# Editing a nanobody against exosporium protein D

A leucine on a β-strand of *Bacillus* exosporium protein D lay at the centre of the site studied here, surrounded largely by threonines, glutamines and serines. The binder was a nanobody of 114 residues. All structures and effects were computed, and none was confirmed by experiment.

The target sequence, possibly a single domain of the protein, was: MSVFLETTAPQTVFEDFTNNHNKTLIQLFVVGMSAPVQVTILTRRSSVPITTTLQPVQTKIFQVEDFQSLTLTKQEGSTSVVSLFVQKTFCIYCNDNNDSCDEYYHECN

The starting nanobody was: DVQLQESGGGLVQAGGSLRLSCAASGSVSSFVFMGWWRQAPGKEREFVARILNTGGTLLADSVKGRFTISIDSAENTLALQMNRLKPEDTAVYYCFAYRLSDYWGQGTQVTVSS

The two are predicted to dock like this:
């Protein structure tokens, strides 16, 4: 899927609302003729964002746990076009006194 | 250039409440996220809470159920509502905002007496 970034305003393009443990694969490619794009990935396991800048014709792949959000911020210049692929794998578990839900989903890693 | 100004700190009894505010020189919606960190004497600065420009939040386990983070778009401020305060919440509280780089406020003192 493609995202068009016309201004330098940060654009959150993917956000997790489930609050579940997840493993998330993110692949980003900045199309040629684009201005550079800063990538900001927030996870629920750390207060520190994962950040990097992608140049035109650059591809990066991220594998993260407990994904919360993906934000793209265009730097100054022409419109940026970013091709993205996101795949989420997550477990459903219950947090209660008997822990039965945790045992049921314990193999999801 | 981004400037952040905290207010609302002070002295409060244990069990009491305080509301911190952070005014930003630019629009609060222009950041990827904003948040609050705190530093107690002799300790490292620690995360308290953050809020995305889309409204998604994260709170530290030590403050869940007691603190609420919010953005007031009309006032262009970030807020931290702190309820059921404990002496261990005593710290300097820093406003934080992120867009391309980090922006920190100067901090506001919160003191919780027993």
């Amino acid at each position: 899927m493609s995202v068009f970034l016309e201004t330098t305003a940060p654009q959150t393009v993917f956000e997790d609302f489930t609050n579940n443990h997840n493993k998330t694969l993110i692949q980003l490619f900045v199309v040629g003729m684009s201005a550079p794009v800063q990538v900001t990935i927030l996870t629920r396991r750390s207060s520190v964002p994962i950040t990097t800048t992608l140049q035109p014709v650059q591809t990066k792949i991220f594998q993260v746990e407990d994904f919360q959000s993906l934000t793209l911020t265009k730097q100054e210049g022409s419109t940026s076009v970013v091709s993205l692929f996101v795949q989420k794998t997550f477990c459903i578990y219950c947090n209660d006194n008997n822990d039965s839900c945790d045992e049921y989903y314990h193999e999801c890693n | 250039d981004v400037q952040l100004q905290e207010s609302g700190g002070g002295l409060v009894q244990a069990g009491g409440s305080l509301r911190l505010s952070c005014a930003a020189s630019g629009s609060v919606s222009s950041f990827v996220f904003m948040g609050w960190w705190r530093q107690a004497p002799g300790k490292e600065r620690e995360f308290v809470a953050r809020i995305l420009n889309t409204g998604g939040t994260l709170l530290a386990d030590s403050v869940k159920g007691r603190f609420t983070i919010s953005i007031d778009s009309a006032e262009n401020t970030l807020a931290l509502q702190m309820n059921r305060l404990k002496p261990e919440d005593t710290a300097v509280y820093y406003c934080f905002a992120y867009r391309l780089s980090d922006y920190w406020g100067q901090g506001t003192q919160v003191t919780v007496s027993s």

Residues are numbered sequentially along each chain, not by an antibody scheme. Each round edited the parent sequence, meaning the best design so far, and was compared with it.

## Leu52Tyr/Thr54Asn/Arg99Ala

Computed binding went down sharply with Leu52Tyr/Thr54Asn/Arg99Ala, and the variant could not be placed reliably. In the parent sequence, CDR2 Leu52 had rested on target Leu42 and Gln68, while Thr54 had touched target Thr12 and hydrogen-bonded to Glu15. CDR3 Arg99 had bonded to target Thr8 and lain against Pro10. Tyrosine may have been too bulky at 52, but no edit was tested alone.

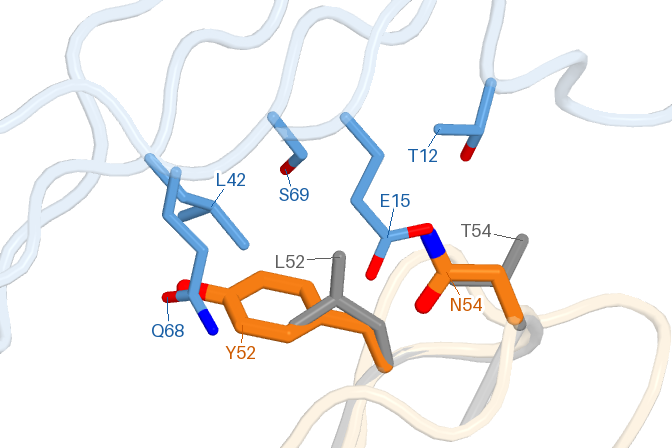
Leu52Tyr and Thr54Asn are overlaid on the earlier pose near target Thr12, Glu15 and Leu42, with old side chains gray, new ones orange and target residues blue. Here and below, any dashes link polar atoms that lie close in one sampled model; the text counts only contacts that most of the models share.

## Phe33Leu/Arg50Lys/Asn53Asp

Phe33Leu/Arg50Lys/Asn53Asp gave a much poorer predicted binder, with no dependable pose. CDR1 Phe33 had covered target Leu42 and Pro49, and CDR2 Asn53 had bonded to target Thr12. Arg50, also in CDR2, had lain along target Leu42 while hydrogen-bonding to Gln68 and the backbone of Thr43 and Ser46. Lysine kept the charge but probably could not reach so many partners without a branched guanidinium group.

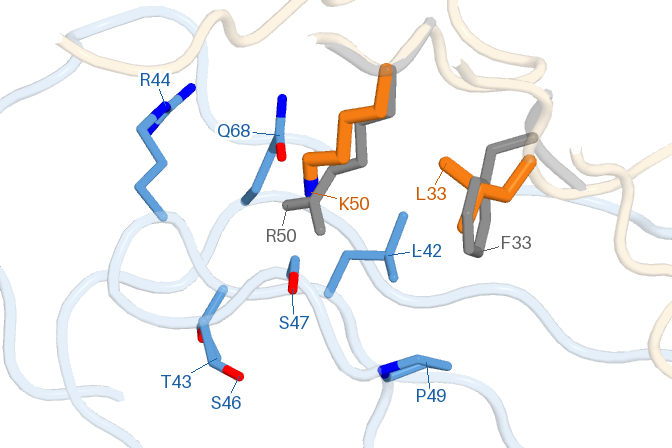
Arg50Lys and Phe33Leu are overlaid on the earlier pose beside target Leu42, Thr43, Ser46, Pro49 and Gln68.

## Ser30Asn/Thr54Ser/Arg99Ser

Predicted affinity was higher for Ser30Asn/Thr54Ser/Arg99Ser, which became the parent sequence. CDR1 residue 30 only grazed target Pro10, before and after. Ser54 kept the bond to target Glu15 but left Thr12, and Ser99 gave up the arginine's hold on target Thr8 and Pro10 for a faint contact with Gln38. These losses did not explain the gain, although they suggested that Thr8 was dispensable.

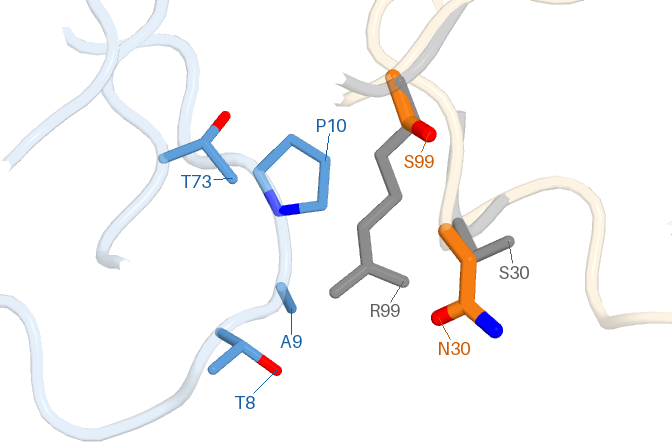
Arg99Ser and Ser30Asn are shown with target Thr8, Pro10 and Thr73.

## Leu52Asn/Gly56Arg/Thr57Ile

The CDR2 edits Leu52Asn/Gly56Arg/Thr57Ile were expected to help and were carried forward. Asn52 exchanged packing on target Leu42 for a hydrogen bond to Ser69. Where glycine had scarcely reached the target, Arg56 lay against Glu15, Phe17 and Gln68 and formed a salt bridge with Glu15. Ile57 kept the bond to target Gln68, made through its backbone, and Asn53 regained its bond to target Thr12. Arginine, with its long stem and positive tip, plausibly suited this acidic and aromatic patch, though its share of the gain was not isolated.

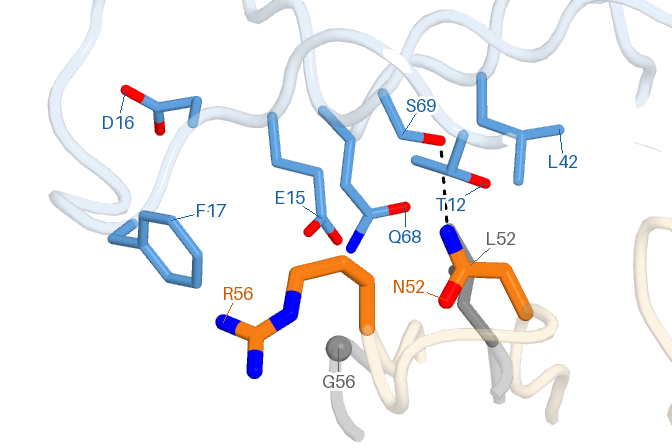
Leu52Asn and Gly56Arg are shown with target Glu15, Phe17, Leu42, Gln68 and Ser69.

## Asn30Asp/Arg56Gln/Leu58Ser

With Asn30Asp/Arg56Gln/Leu58Ser, predicted affinity was far lower and the pose uncertain. Neutral glutamine could not replace the salt bridge to target Glu15, and serine lacked the hydrocarbon surface that CDR2 Leu58 had set against target Arg44. Asp30 added a charge at the rim, near target Pro10.

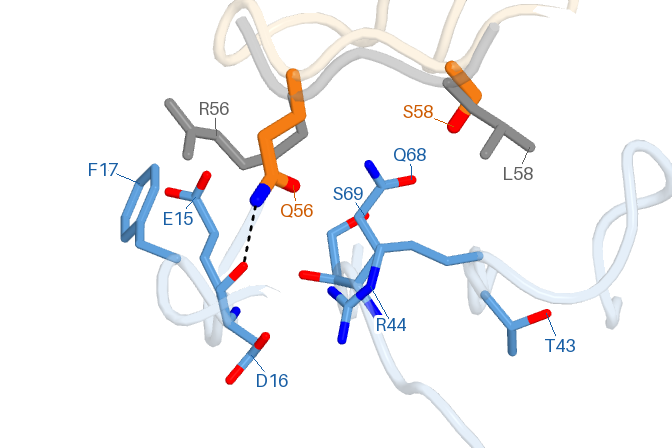
Arg56Gln and Leu58Ser are shown with target Glu15, Phe17, Arg44 and Gln68.

## Phe31Ile/Phe33Met

The CDR1 pair Phe31Ile/Phe33Met was expected to hurt badly, and no convincing complex emerged. Phe31 had only brushed target Pro10, so the likelier cause was the loss of the flat Phe33 ring over target Leu42 and Pro49. An effect of residue 31 on loop shape remained possible.

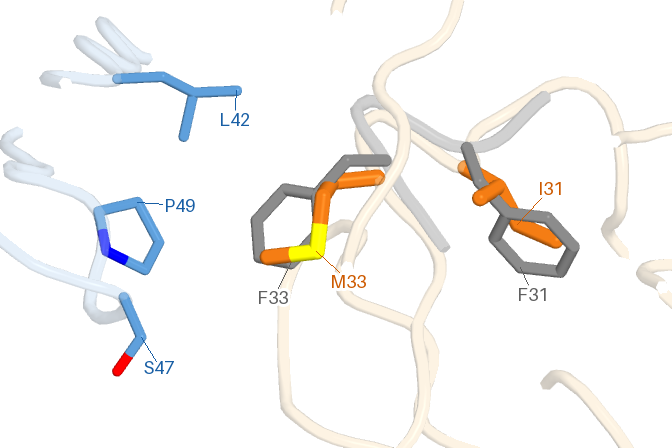
Phe33Met and Phe31Ile are shown with target Leu42, Ser47 and Pro49.

## Phe33Tyr/Ser54Tyr/Leu100Gly

Computed binding went down steeply with Phe33Tyr/Ser54Tyr/Leu100Gly. Tyr33 still covered target Leu42 and Pro49, but Tyr54 leaned on target Thr12 and Glu15 without the serine's hydrogen bond. In CDR3, Gly100 lost most of the leucine's contact with target Gln38. Either loss could have mattered, as could the added hydroxyl at 33.

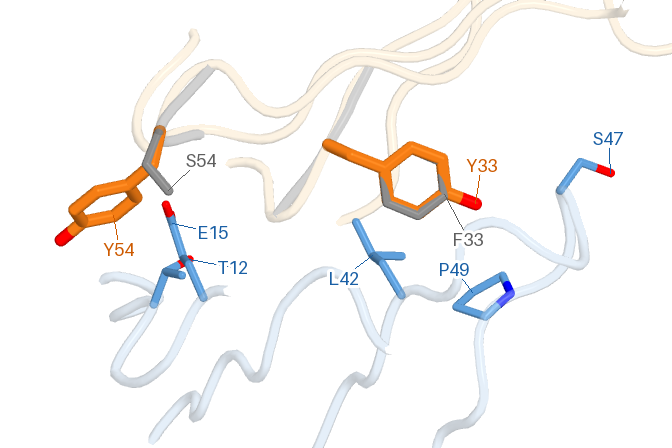
Phe33Tyr and Ser54Tyr are shown with target Thr12, Glu15, Leu42 and Pro49.

## Val32Asn/Arg50Ile/Arg56Asn

Val32Asn/Arg50Ile/Arg56Asn made a far poorer predicted binder that found no settled position. CDR1 Val32 had nestled among target Pro10, Thr40 and Thr71, whose carbon surfaces probably suited it better than an amide. Ile50 had no side-chain donors for the target backbone, and Asn56 had no charge to pair with target Glu15.

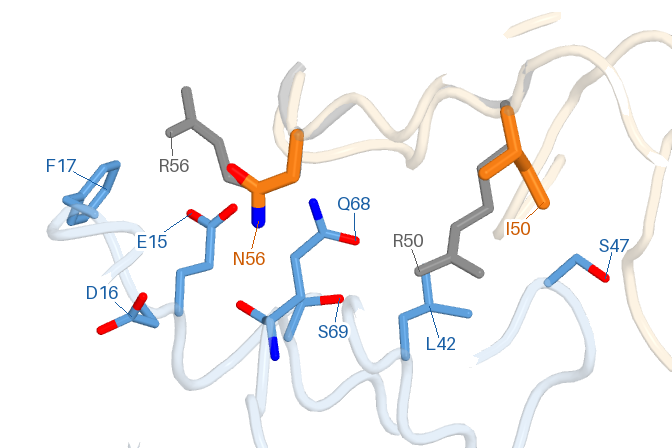
Arg50Ile and Arg56Asn are overlaid on the earlier pose near target Glu15, Phe17, Leu42 and Gln68.

## Phe31Trp/Phe33Trp/Arg56Lys

Predicted affinity was much lower for Phe31Trp/Phe33Trp/Arg56Lys. Trp31 made no lasting contact, and Trp33 kept target Pro49 but lost Leu42, which the binder's Asn52 now touched. Lys56 lay against target Glu15 and bonded to the Asp16 backbone, without the salt bridge or the packing on Phe17 and Gln68. Preserving aromaticity and charge thus seemed insufficient when the shapes changed.

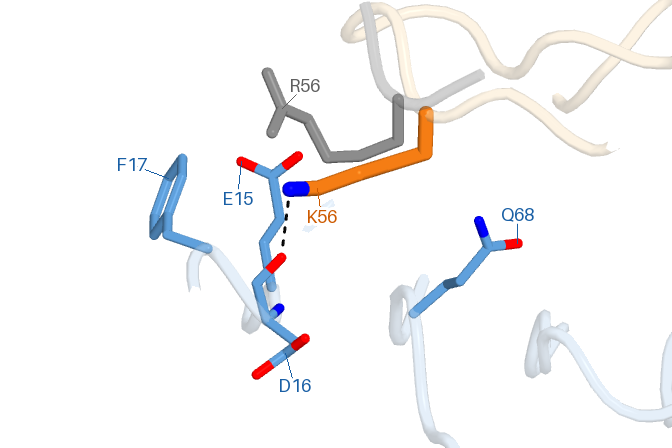
Arg56Lys is shown with target Glu15, Asp16, Phe17 and Gln68.

## Tyr98Phe/Leu100Gln

Computed binding went up with the CDR3 edits Tyr98Phe/Leu100Gln, which entered the parent sequence. Tyr98 had bonded to target Gln38 and rested on Thr51, whereas Phe98 lost that bond and lay on both Thr40 and Thr51. Gln100 packed against target Gln38 as leucine had, and the Ser99 backbone gained a bond to it. Removing the hydroxyl may have let the ring settle on the threonine methyl groups, but the two edits were not separated.

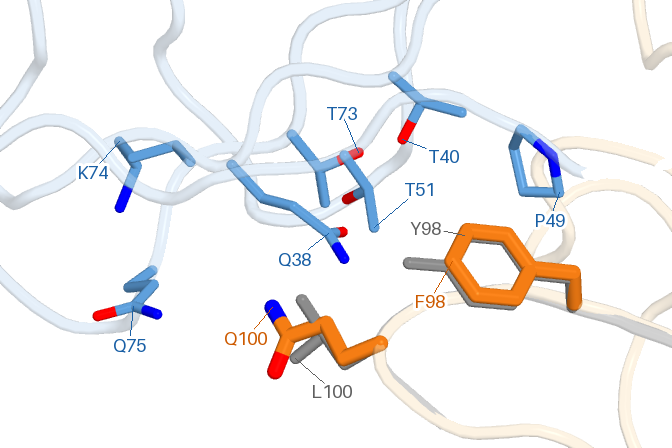
Tyr98Phe and Leu100Gln are shown with target Gln38, Thr40 and Thr51.

## Asn52Ser/Ser54Gln/Gln100Thr

Asn52Ser/Ser54Gln/Gln100Thr was expected to hurt. The shorter Ser52 lost the bond to target Ser69 and only skimmed Leu42, while Gln54 touched target Thr12 and Glu15 without bonding to the glutamate. Thr100 still met target Gln38, so the missing CDR2 hydrogen bonds offered the simpler explanation.

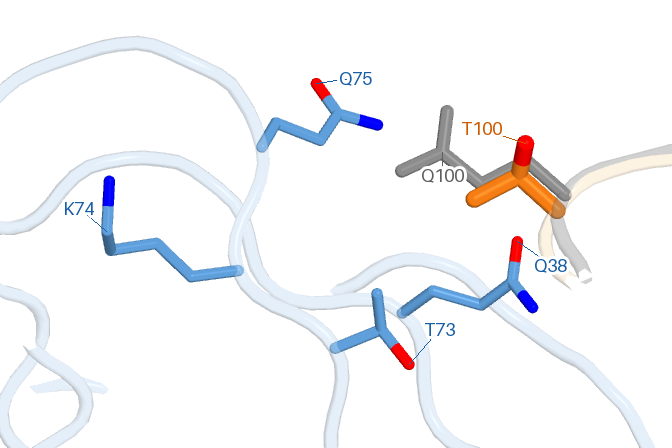
Gln100Thr is shown with target Gln38, Thr73, Lys74 and Gln75.

## Asn52Val/Arg56Gly/Gln100Tyr

Asn52Val/Arg56Gly/Gln100Tyr yielded a poorer predicted binder. Val52 replaced the bond to target Ser69 with glancing contacts, and Gly56 offered target Glu15 only a backbone bond in place of the arginine's salt bridge and packing. Tyr100 kept target Gln38, added Thr73 and bonded to the Lys74 backbone. Any benefit there was apparently outweighed by the CDR2 losses.

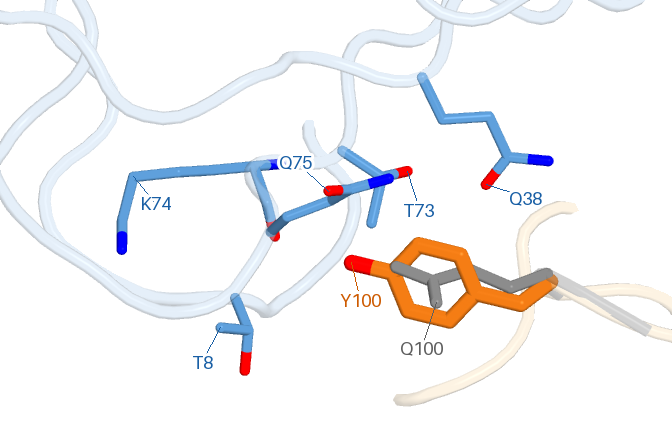
Gln100Tyr is shown with target Gln38, Thr73 and Lys74.

## Phe33Leu/Arg50Tyr/Ser54Thr

Computed binding went down markedly with Phe33Leu/Arg50Tyr/Ser54Thr, leaving no trustworthy pose. Threonine at 54 had bonded to target Glu15 in the starting design, so suspicion fell on the other edits. Both altered the cover over target Leu42, and tyrosine was unlikely to reproduce the arginine's bonds to target Thr43, Ser46 and Gln68.

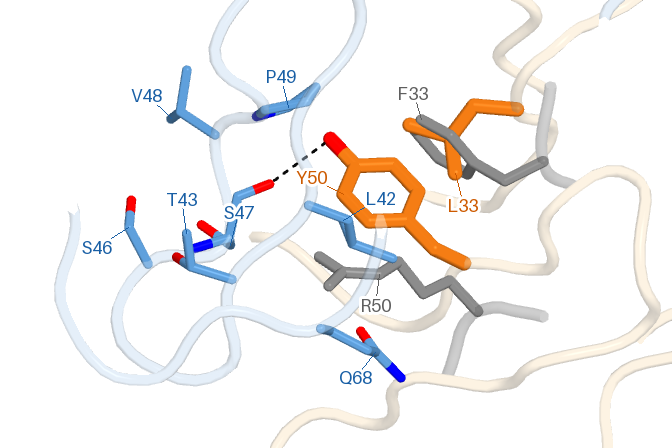
Arg50Tyr and Phe33Leu are shown with target Leu42, Thr43, Ser46, Pro49 and Gln68.

## Phe31Leu/Phe33Val/Ser99Arg

For Phe31Leu/Phe33Val/Ser99Arg, predicted affinity was far lower and the docking unresolved. Valine was probably too short to span target Leu42 and Pro49. Leu31 changed a marginal contact with target Pro10, while Arg99 restored the starting residue where the serine backbone had since come to bond with target Gln38.

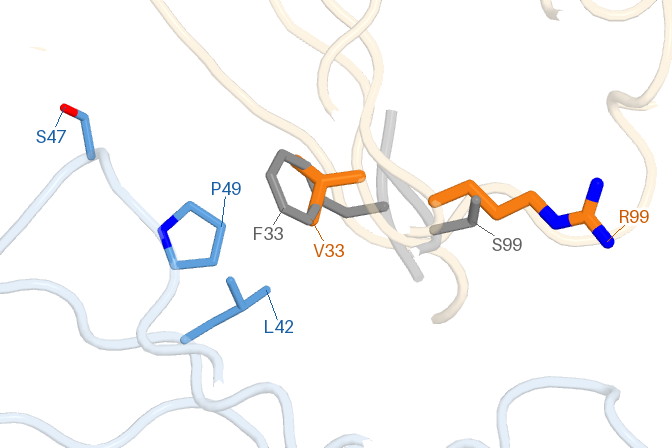
Phe33Val and Ser99Arg are shown with target Leu42, Ser47 and Pro49.

## Asn30Trp/Arg50Phe/Leu58Gln

Asn30Trp/Arg50Phe/Leu58Gln was expected to hurt severely, and its placement was unreliable. Phenylalanine might have covered target Leu42 but could make none of the Arg50 side-chain hydrogen bonds. Gln58 put a polar group where leucine had met target Arg44, and Trp30 added bulk at the edge near target Pro10.

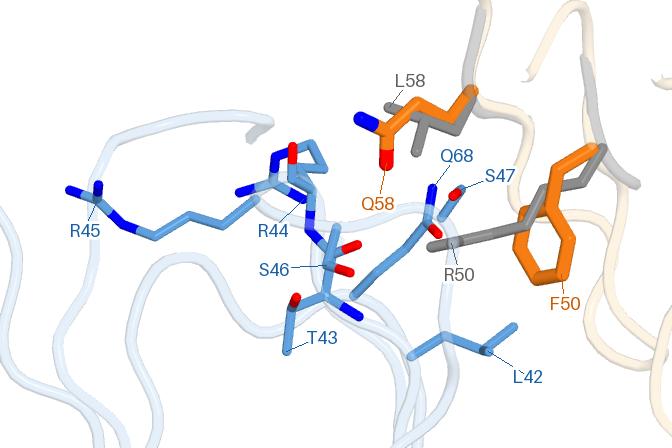
Arg50Phe and Leu58Gln are overlaid on the earlier pose near target Leu42, Thr43, Arg44 and Ser46.

## Val32Thr/Arg50Asn/Arg56Thr

Val32Thr/Arg50Asn/Arg56Thr produced a much poorer predicted binder without a credible pose. Threonine kept the shape of Val32 but brought a hydroxyl to its contact with target Pro10, Thr40 and Thr71. Both arginines gave way to short, neutral residues, probably unable to reach the target backbone from position 50 or to hold target Glu15 and Phe17 from position 56.

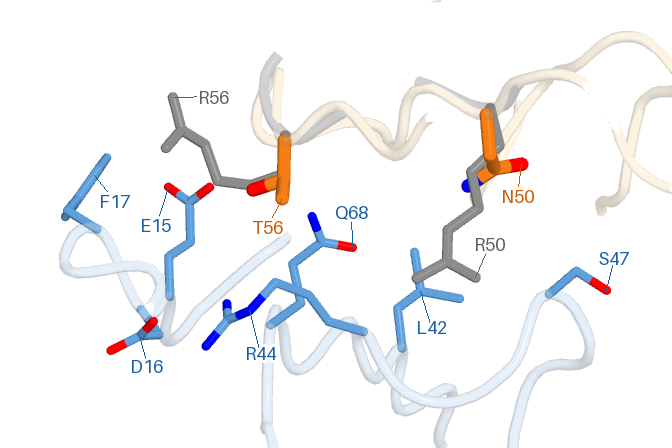
Arg50Asn and Arg56Thr are overlaid on the earlier pose near target Glu15, Phe17, Leu42 and Gln68.

## The resulting design and its site

The best design overall carried Ser30Asn/Leu52Asn/Thr54Ser/Gly56Arg/Thr57Ile/Tyr98Phe/Arg99Ser/Leu100Gln. Its predicted affinity was far higher than that of the starting nanobody, although its interface was modelled with only moderate confidence.

Its sequence was: DVQLQESGGGLVQAGGSLRLSCAASGSVSNFVFMGWWRQAPGKEREFVARINNSGRILLADSVKGRFTISIDSAENTLALQMNRLKPEDTAVYYCFAFSQSDYWGQGTQVTVSS

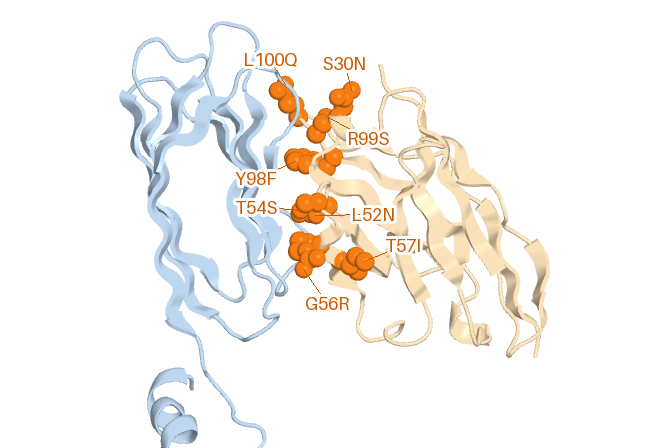
The whole final complex is shown with the target pale blue, the binder pale orange and side chains that differ from the start as orange spheres.

The predictions favored a core of binder Phe33 and Arg50 over target Leu42, with the ring extending to Pro49 and the guanidinium bonding to Gln68 and the backbone of Thr43 and Ser46. Every variant that replaced either residue was a far poorer predicted binder, though always with other edits present. Nonpolar side chains surrounded this core: Val32 on target Pro10, Thr40 and Thr71, Phe98 on target Thr40 and Thr51, Leu58 on target Arg44, and framework Phe47 on target Ser47.

On the polar flank, the predictions favored Arg56 against target Glu15 and Phe17, a small hydroxyl at 54 for Glu15, and asparagines at 52 and 53 for target Ser69 and Thr12. The backbones of binder residues 57 and 99 bonded to target Gln68 and Gln38, and Gln100 also rested on Gln38. The changes they disfavored, each seen only in combination, were replacing either interface arginine, even with lysine, altering the ring at 33, enlarging residue 54, and making positions 32 or 58 polar.